User: My target is a type IV Mrr restriction endonuclease domain-containing protein from Candidatus Methanosuratincola. How does this 64-residue minibinder sit on it?

Target: MPPKLRGSGGWSGRAPTRGGSLRCPRSSRERRAVSSGPAFEGGYLMGLLKEVLERMERGIPAAGLVEGLCWKDFEGFAAEIFSENGFAVLRNLRFIAERRRYEIDVVAFQRPRAVLVDCKHWGMRAGKSSGIRDAAARQRLRAYHFEGKMVQIFPDAAEWGRASIIPVIVTLHQEAVTEHNGVFVVPIFKLNEFIDEVRCGIFDAKEVKLASLRRFQD

Starting binder: MSPSDLFKVLLALFLGLMELKFKADQAEEKGDKKEAEKLEEKMEKLKELLKKVIREFIEQEEKK

This is the structural model for those sequences.
Amino acid sequence: MPPKLRGSGGWSGRAPTRGGSLRCPRSSRERRAVSSGPAFEGGYLMGLLKEVLERMERGIPAAGLVEGLCWKDFEGFAAEIFSENGFAVLRNLRFIAERRRYEIDVVAFQRPRAVLVDCKHWGMRAGKSSGIRDAAARQRLRAYHFEGKMVQIFPDAAEWGRASIIPVIVTLHQEAVTEHNGVFVVPIFKLNEFIDEVRCGIFDAKEVKLASLRRFQD
Amino acid sequence: MSPSDLFKVLLALFLGLMELKFKADQAEEKGDKKEAEKLEEKMEKLKELLKKVIREFIEQEEKK
């Protein structure tokens, strides 16, 4: 059963700065963090691309090339988009807060921001407003608990002074709900544009002062 | 072209195709046939470039 989600409080933010590239954490508590080439499972990317190429060779019009593709590693695809934009990326981040276990599909770091991604690649019946709102509530709860663990998880952030924490749901298709209680809902094809907006500071994001967070490392 | 550069181009083209598809579908829903046809033409041009990039990427990966 998913835990009942609690409001994480309001989000307020600062304009993001242009990002530098960040590396995986260097602590002995290494996370599932890799900033590298394709972040897909072995053979998955090749299979996907071969299917698209076969469709092209059969003369399928461009509009039909991406319909019905198998998105087995959708999280990997999302992670790679952040990596190509210079973020240091962790996948399947697990942490414990208040005696509960949490998992975040993708966490992307680029000073002074951390983007927390929940991936939903729902098909034709998915993406109803209530389901999206429930996912947003859960992602907001994850972001709330992530605040207290951020410097432990990503020690490079200890020198940032402050951080913007940005919870996001990335979907396969455009959904009717694009934001709920400070959690953004972004289709994967708009993710580059969303990242640009994050960098320009066009919307509010929660700011956390990391000086208080350093106490958890002692 | 390096494998990293090739993948970056591949990613940009693939996402671009998905975006054009979304926009064409929106134009069709609105009944804007001229815009839908214009977007489909852009998609067909992107398809040809994407085909070349996909072939090159597969070839490089199979040499490993």

Reply: It lays two helices against the target. On the first, F7, L11, F14 and L15 cover a patch around target F77 and I81, while F22 reaches loop residues Q174 and F189. On the second, I54, F57 and I58 gather around target L49, and R55 and E62 form salt bridges with target E57 and K50. All complexes here are modeled, and their binding outcomes are predicted, not measured.

Each round alters the baseline, the best binder so far. A binder residue's contacts always mean target residues.

User: What do L11F, E40D and E62F do?

Reply: L11 rests on target I81 and E84, E62 pairs with K50, and E40 has no lasting partner. Predicted binding is sharply reduced. F11 meets F77, E80 and I81, but F62 finds nothing to hold. The lost salt bridge or the extra bulk at 11 may be responsible.

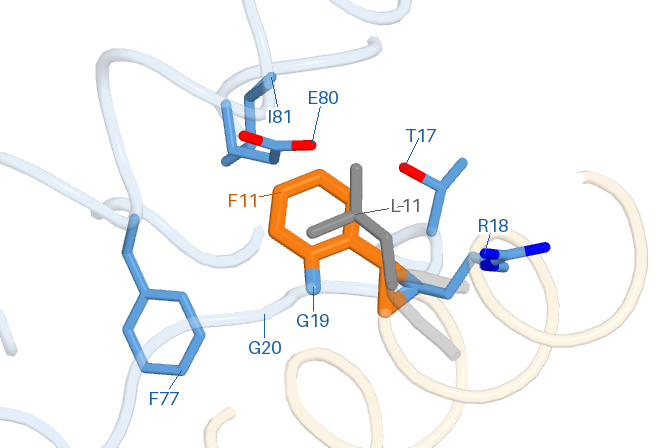
L11F near target F77, E80 and I81, with the old side chain gray, the new one orange and target residues blue. These views use one predicted model apiece and draw its polar contacts as dashes; the text follows the consensus of the predictions, so the two can differ.

User: And M18D with E44I?

Reply: M18 grazes target V66, L172, I188 and F189, and E44 hydrogen-bonds to the A62 backbone. This pair comes out far behind in the prediction. The binder cannot be placed reliably, plausibly because burying aspartate's charge among hydrophobic residues is costly, and isoleucine's side chain cannot hydrogen-bond.

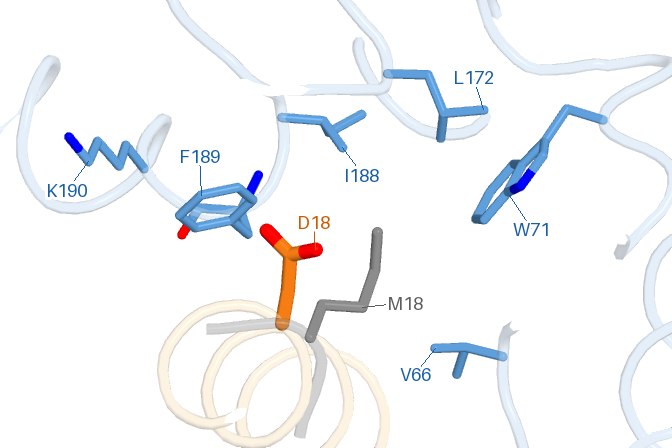
M18D overlaid on the earlier pose, near target V66, L172, I188 and F189.

User: What about F7H and K47L?

Reply: F7 touches target L45, E80 and E84. K47 lies along M56, A62 and L65 and hydrogen-bonds to the I60 backbone. The variant underperforms in silico. Both keep their packing partners, and H7 adds hydrogen bonds to the glutamates. However, the I60 bond disappears, as does binder K21's salt bridge to E67, perhaps outweighing those gains.

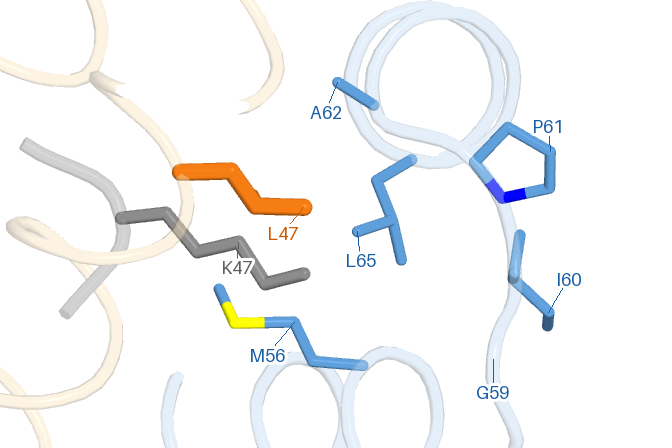
K47L beside target M56, I60, A62 and L65.

User: How do L10F, M18Y and E19Y fare?

Reply: L10 contacts target L49, M18 skims its hydrophobic patch, and E19 leans on F189. The result is much less likely to bind, by the model. No dependable arrangement emerges, so crowding by the new rings is only a guess.

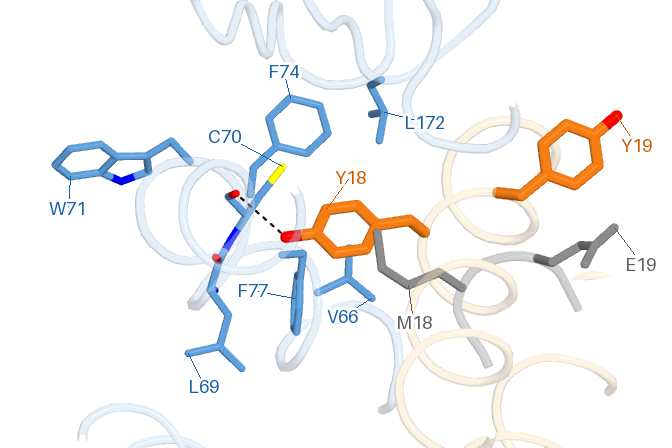
M18Y and E19Y with target V66, W71, F77 and L172.

User: What happens with L10Y, K47V and I54F?

Reply: L10 and I54 share target L49, I54 also meets L53, and K47 bonds to I60. These substitutions are expected to reduce affinity greatly. The rings keep those partners, but the binder shifts and V47 loses M56 and I60. Both replacements at 47 thus hint that lysine's reach and polar tip matter, though neither came alone.

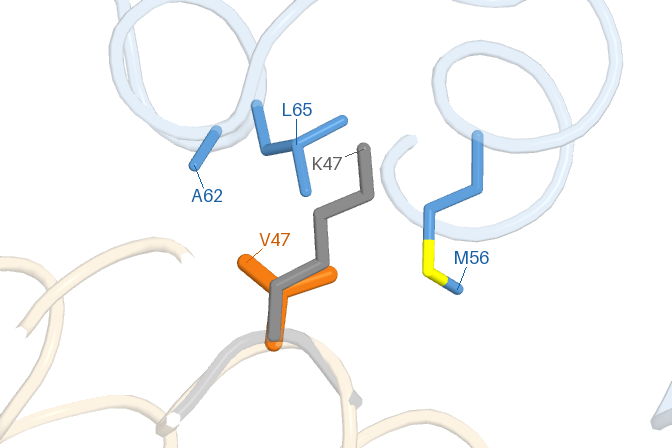
K47V near target M56, A62 and L65, with the old binder overlaid on the new pose.

User: And K21Y with Q26V?

Reply: K21 touches target A63 and forms a salt bridge with E67, while Q26 makes no stable contact. Predicted binding is improved, making this the baseline. Y21 keeps A63, hydrogen-bonds to E67 and adds V66 and L172. V26 stays unengaged, so the ring's broader packing is the likelier cause.

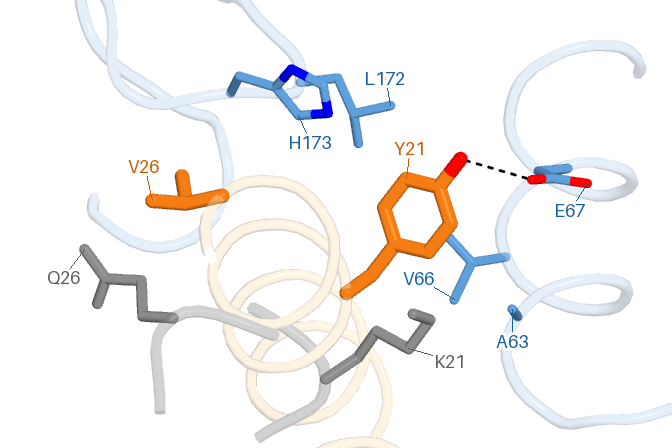
K21Y and Q26V with target A63, V66, E67 and L172.

User: What do L17I, E19Q and I54E do?

Reply: L17 sits against target V66, E19 against F189, and I54 against L49 and L53. The trio underperforms badly in silico. The binder moves, with I17 on M56, Q19 hydrogen-bonded to E193 and E54 on M46. A charge at 54 probably suits the leucine patch poorly.

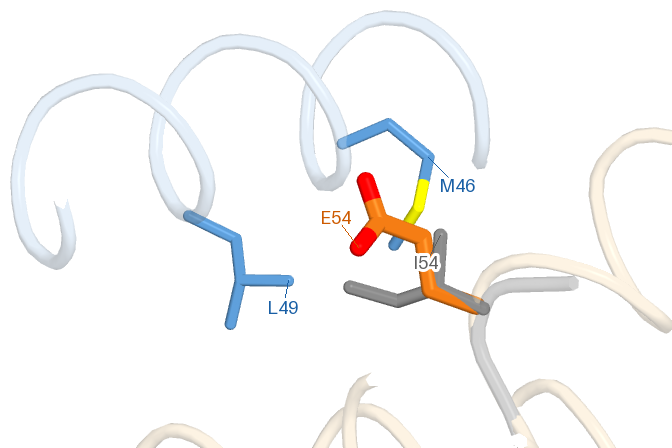
I54E near target M46 and L49, with the old binder overlaid on the new pose.

User: How about Y21W, F22N and M43I?

Reply: Y21 bonds to target E67, F22 covers H173, Q174 and F189, and M43 meets A62 and A63. Predicted binding is greatly reduced. W21 loses E67, N22 retains only F189, and I43 just brushes A62. Thinner packing across these sites may explain it.

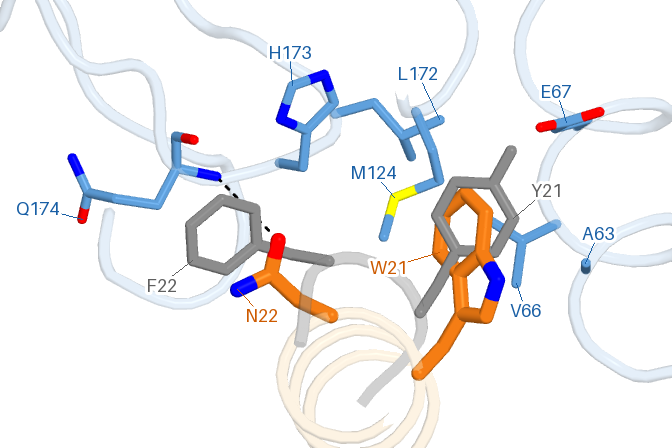
Y21W and F22N near target E67, L172, H173 and Q174.

User: And L15I with Y21S?

Reply: L15 contacts target I81, I188 and F189, while Y21 spans A63, V66, E67 and L172. The prediction puts this pair far behind. I15 hardly reaches its partners and S21 keeps only V66, suggesting that leucine's shape, the ring's area or both are needed.

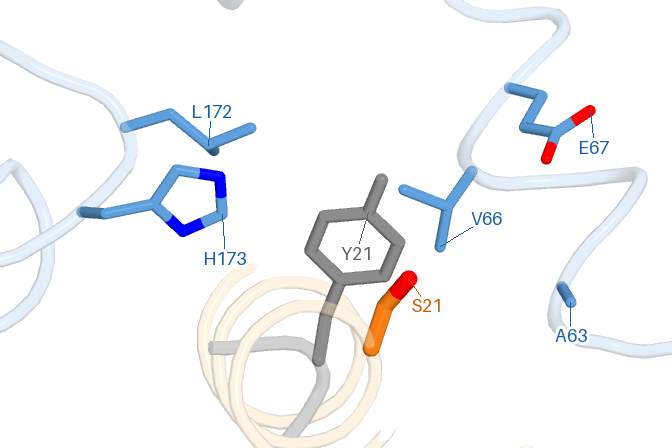
Y21S beside target A63, V66, E67 and L172.

User: What comes of F7K, E29N and E41A?

Reply: F7 lies on target L45, E80 and E84, while E29 and E41 lack steady partners. Predicted binding is essentially unchanged, so the baseline stays. K7 keeps L45 and forms a salt bridge with E80, which may compensate for the missing ring.

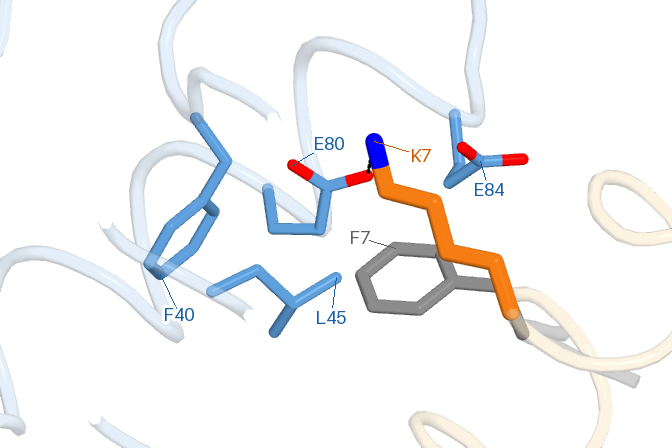
F7K near target L45, E80 and E84.

User: What about Y21F and F22Y?

Reply: Y21 hydrogen-bonds to target E67, and F22 rests on H173, Q174 and F189. The swap comes out about level in the prediction and is not kept. Both rings retain their packing partners while the E67 bond goes, suggesting that position 21's ring matters more than its hydroxyl.

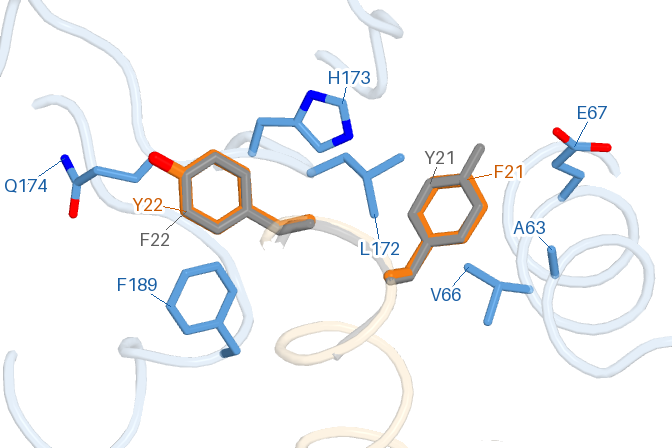
Y21F and F22Y with target E67, H173, Q174 and F189.

User: How do E19L and F57W fare?

Reply: E19 touches target F189, and F57 covers L45, M46 and L49. By the model, this variant is far less likely to bind. L19 moves to L172 and W57 keeps the same partners, while contacts around binder L11 and L15 rearrange. The contacts do not single out a cause.

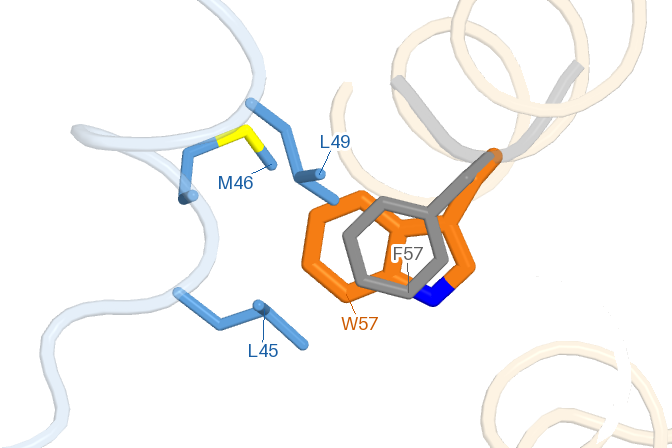
F57W near target L45, M46 and L49, with the old binder overlaid on the new pose.

User: And F14W, L17Y and E29W?

Reply: F14 nestles against target L49, L69 and F77, L17 touches V66, and E29 is free. A large reduction in affinity is expected. W14 keeps F77 but trades L49 and L69 for L48, V52, L65 and V66. Y17 adds M56, A62 and L65, and W29 stays unengaged. Binder F7 and L11 lose E80, so the larger rings may unsettle the first helix.

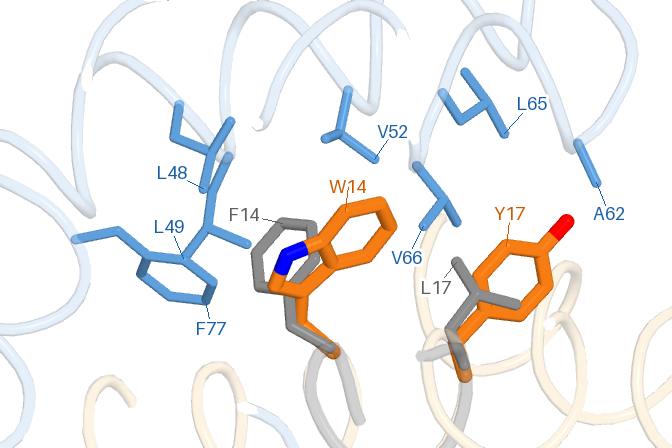
F14W and L17Y among target L49, V52, L65, V66 and F77.

User: What do M18F, F22H and F57Y do?

Reply: In the baseline, M18 touches target F77, F22 covers H173, Q174 and F189, and F57 meets L45, M46 and L49. This set outperforms in silico and becomes the baseline. F18 spans V66, F77, L172 and I188. H22 and Y57 keep their predecessors' partners, with H22 adding a hydrogen bond to H173. Fuller hydrophobic packing and that bond may both help, but no substitution is isolated.

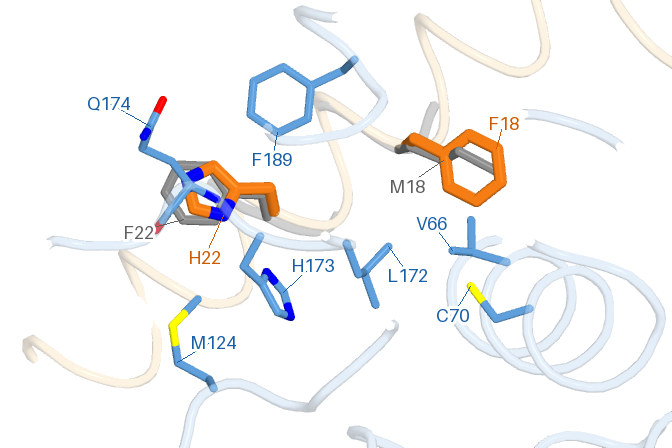
M18F and F22H near target V66, L172, H173 and F189.

User: How about K8R and E29N?

Reply: K8 only brushes target E84, and E29 grazes M124 and R125. Predicted binding is about the same, and the baseline stands. R8 forms a salt bridge with E84, while N29 has no steady partner. Competition from water may leave that bridge worth little.

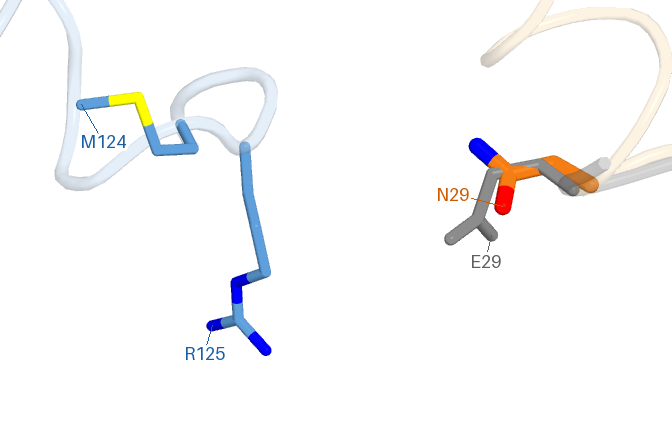
E29N near target M124 and R125.

User: Which design is best overall, and what does this target want?

Reply: The best carries K21Y, Q26V, M18F, F22H and F57Y. It comes out ahead of the start in the prediction, with a confidently modeled interface.

Final binder: MSPSDLFKVLLALFLGLFELYHKADVAEEKGDKKEAEKLEEKMEKLKELLKKVIREYIEQEEKK

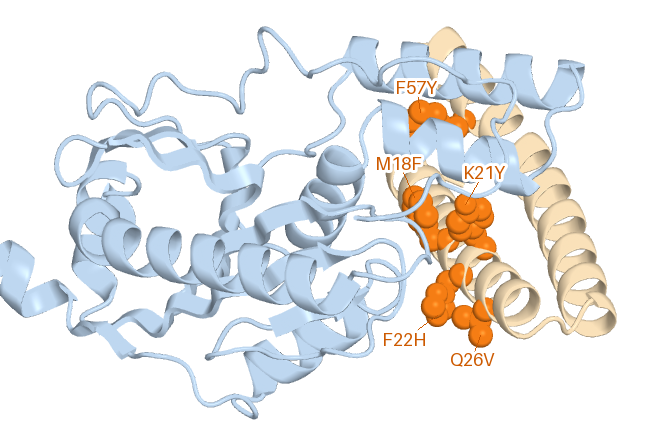
The final complex, with the target pale blue, the binder pale orange and substituted side chains as orange spheres.

The predictions favor a hydrophobic binder face built from L10, L11, F14, L15, L17, I54 and I58. They also favor moderately sized rings: phenylalanine at 18, tyrosine or phenylalanine at 21 and 57, and histidine, phenylalanine or tyrosine at 22, against the target's loops. Around these, the best design keeps backbone hydrogen bonds through E44 and K47 and salt bridges through R55 and E62. Positions 7 and 8 appear to tolerate lysine and arginine respectively.

The predictions disfavor acids at 18 or 54, small polar residues at 21 or 22, shorter nonpolar side chains at 47, rings at 10 or 11, and tryptophan at 14, 21 or 57. Because the substitutions came in groups, each of these preferences is an inference.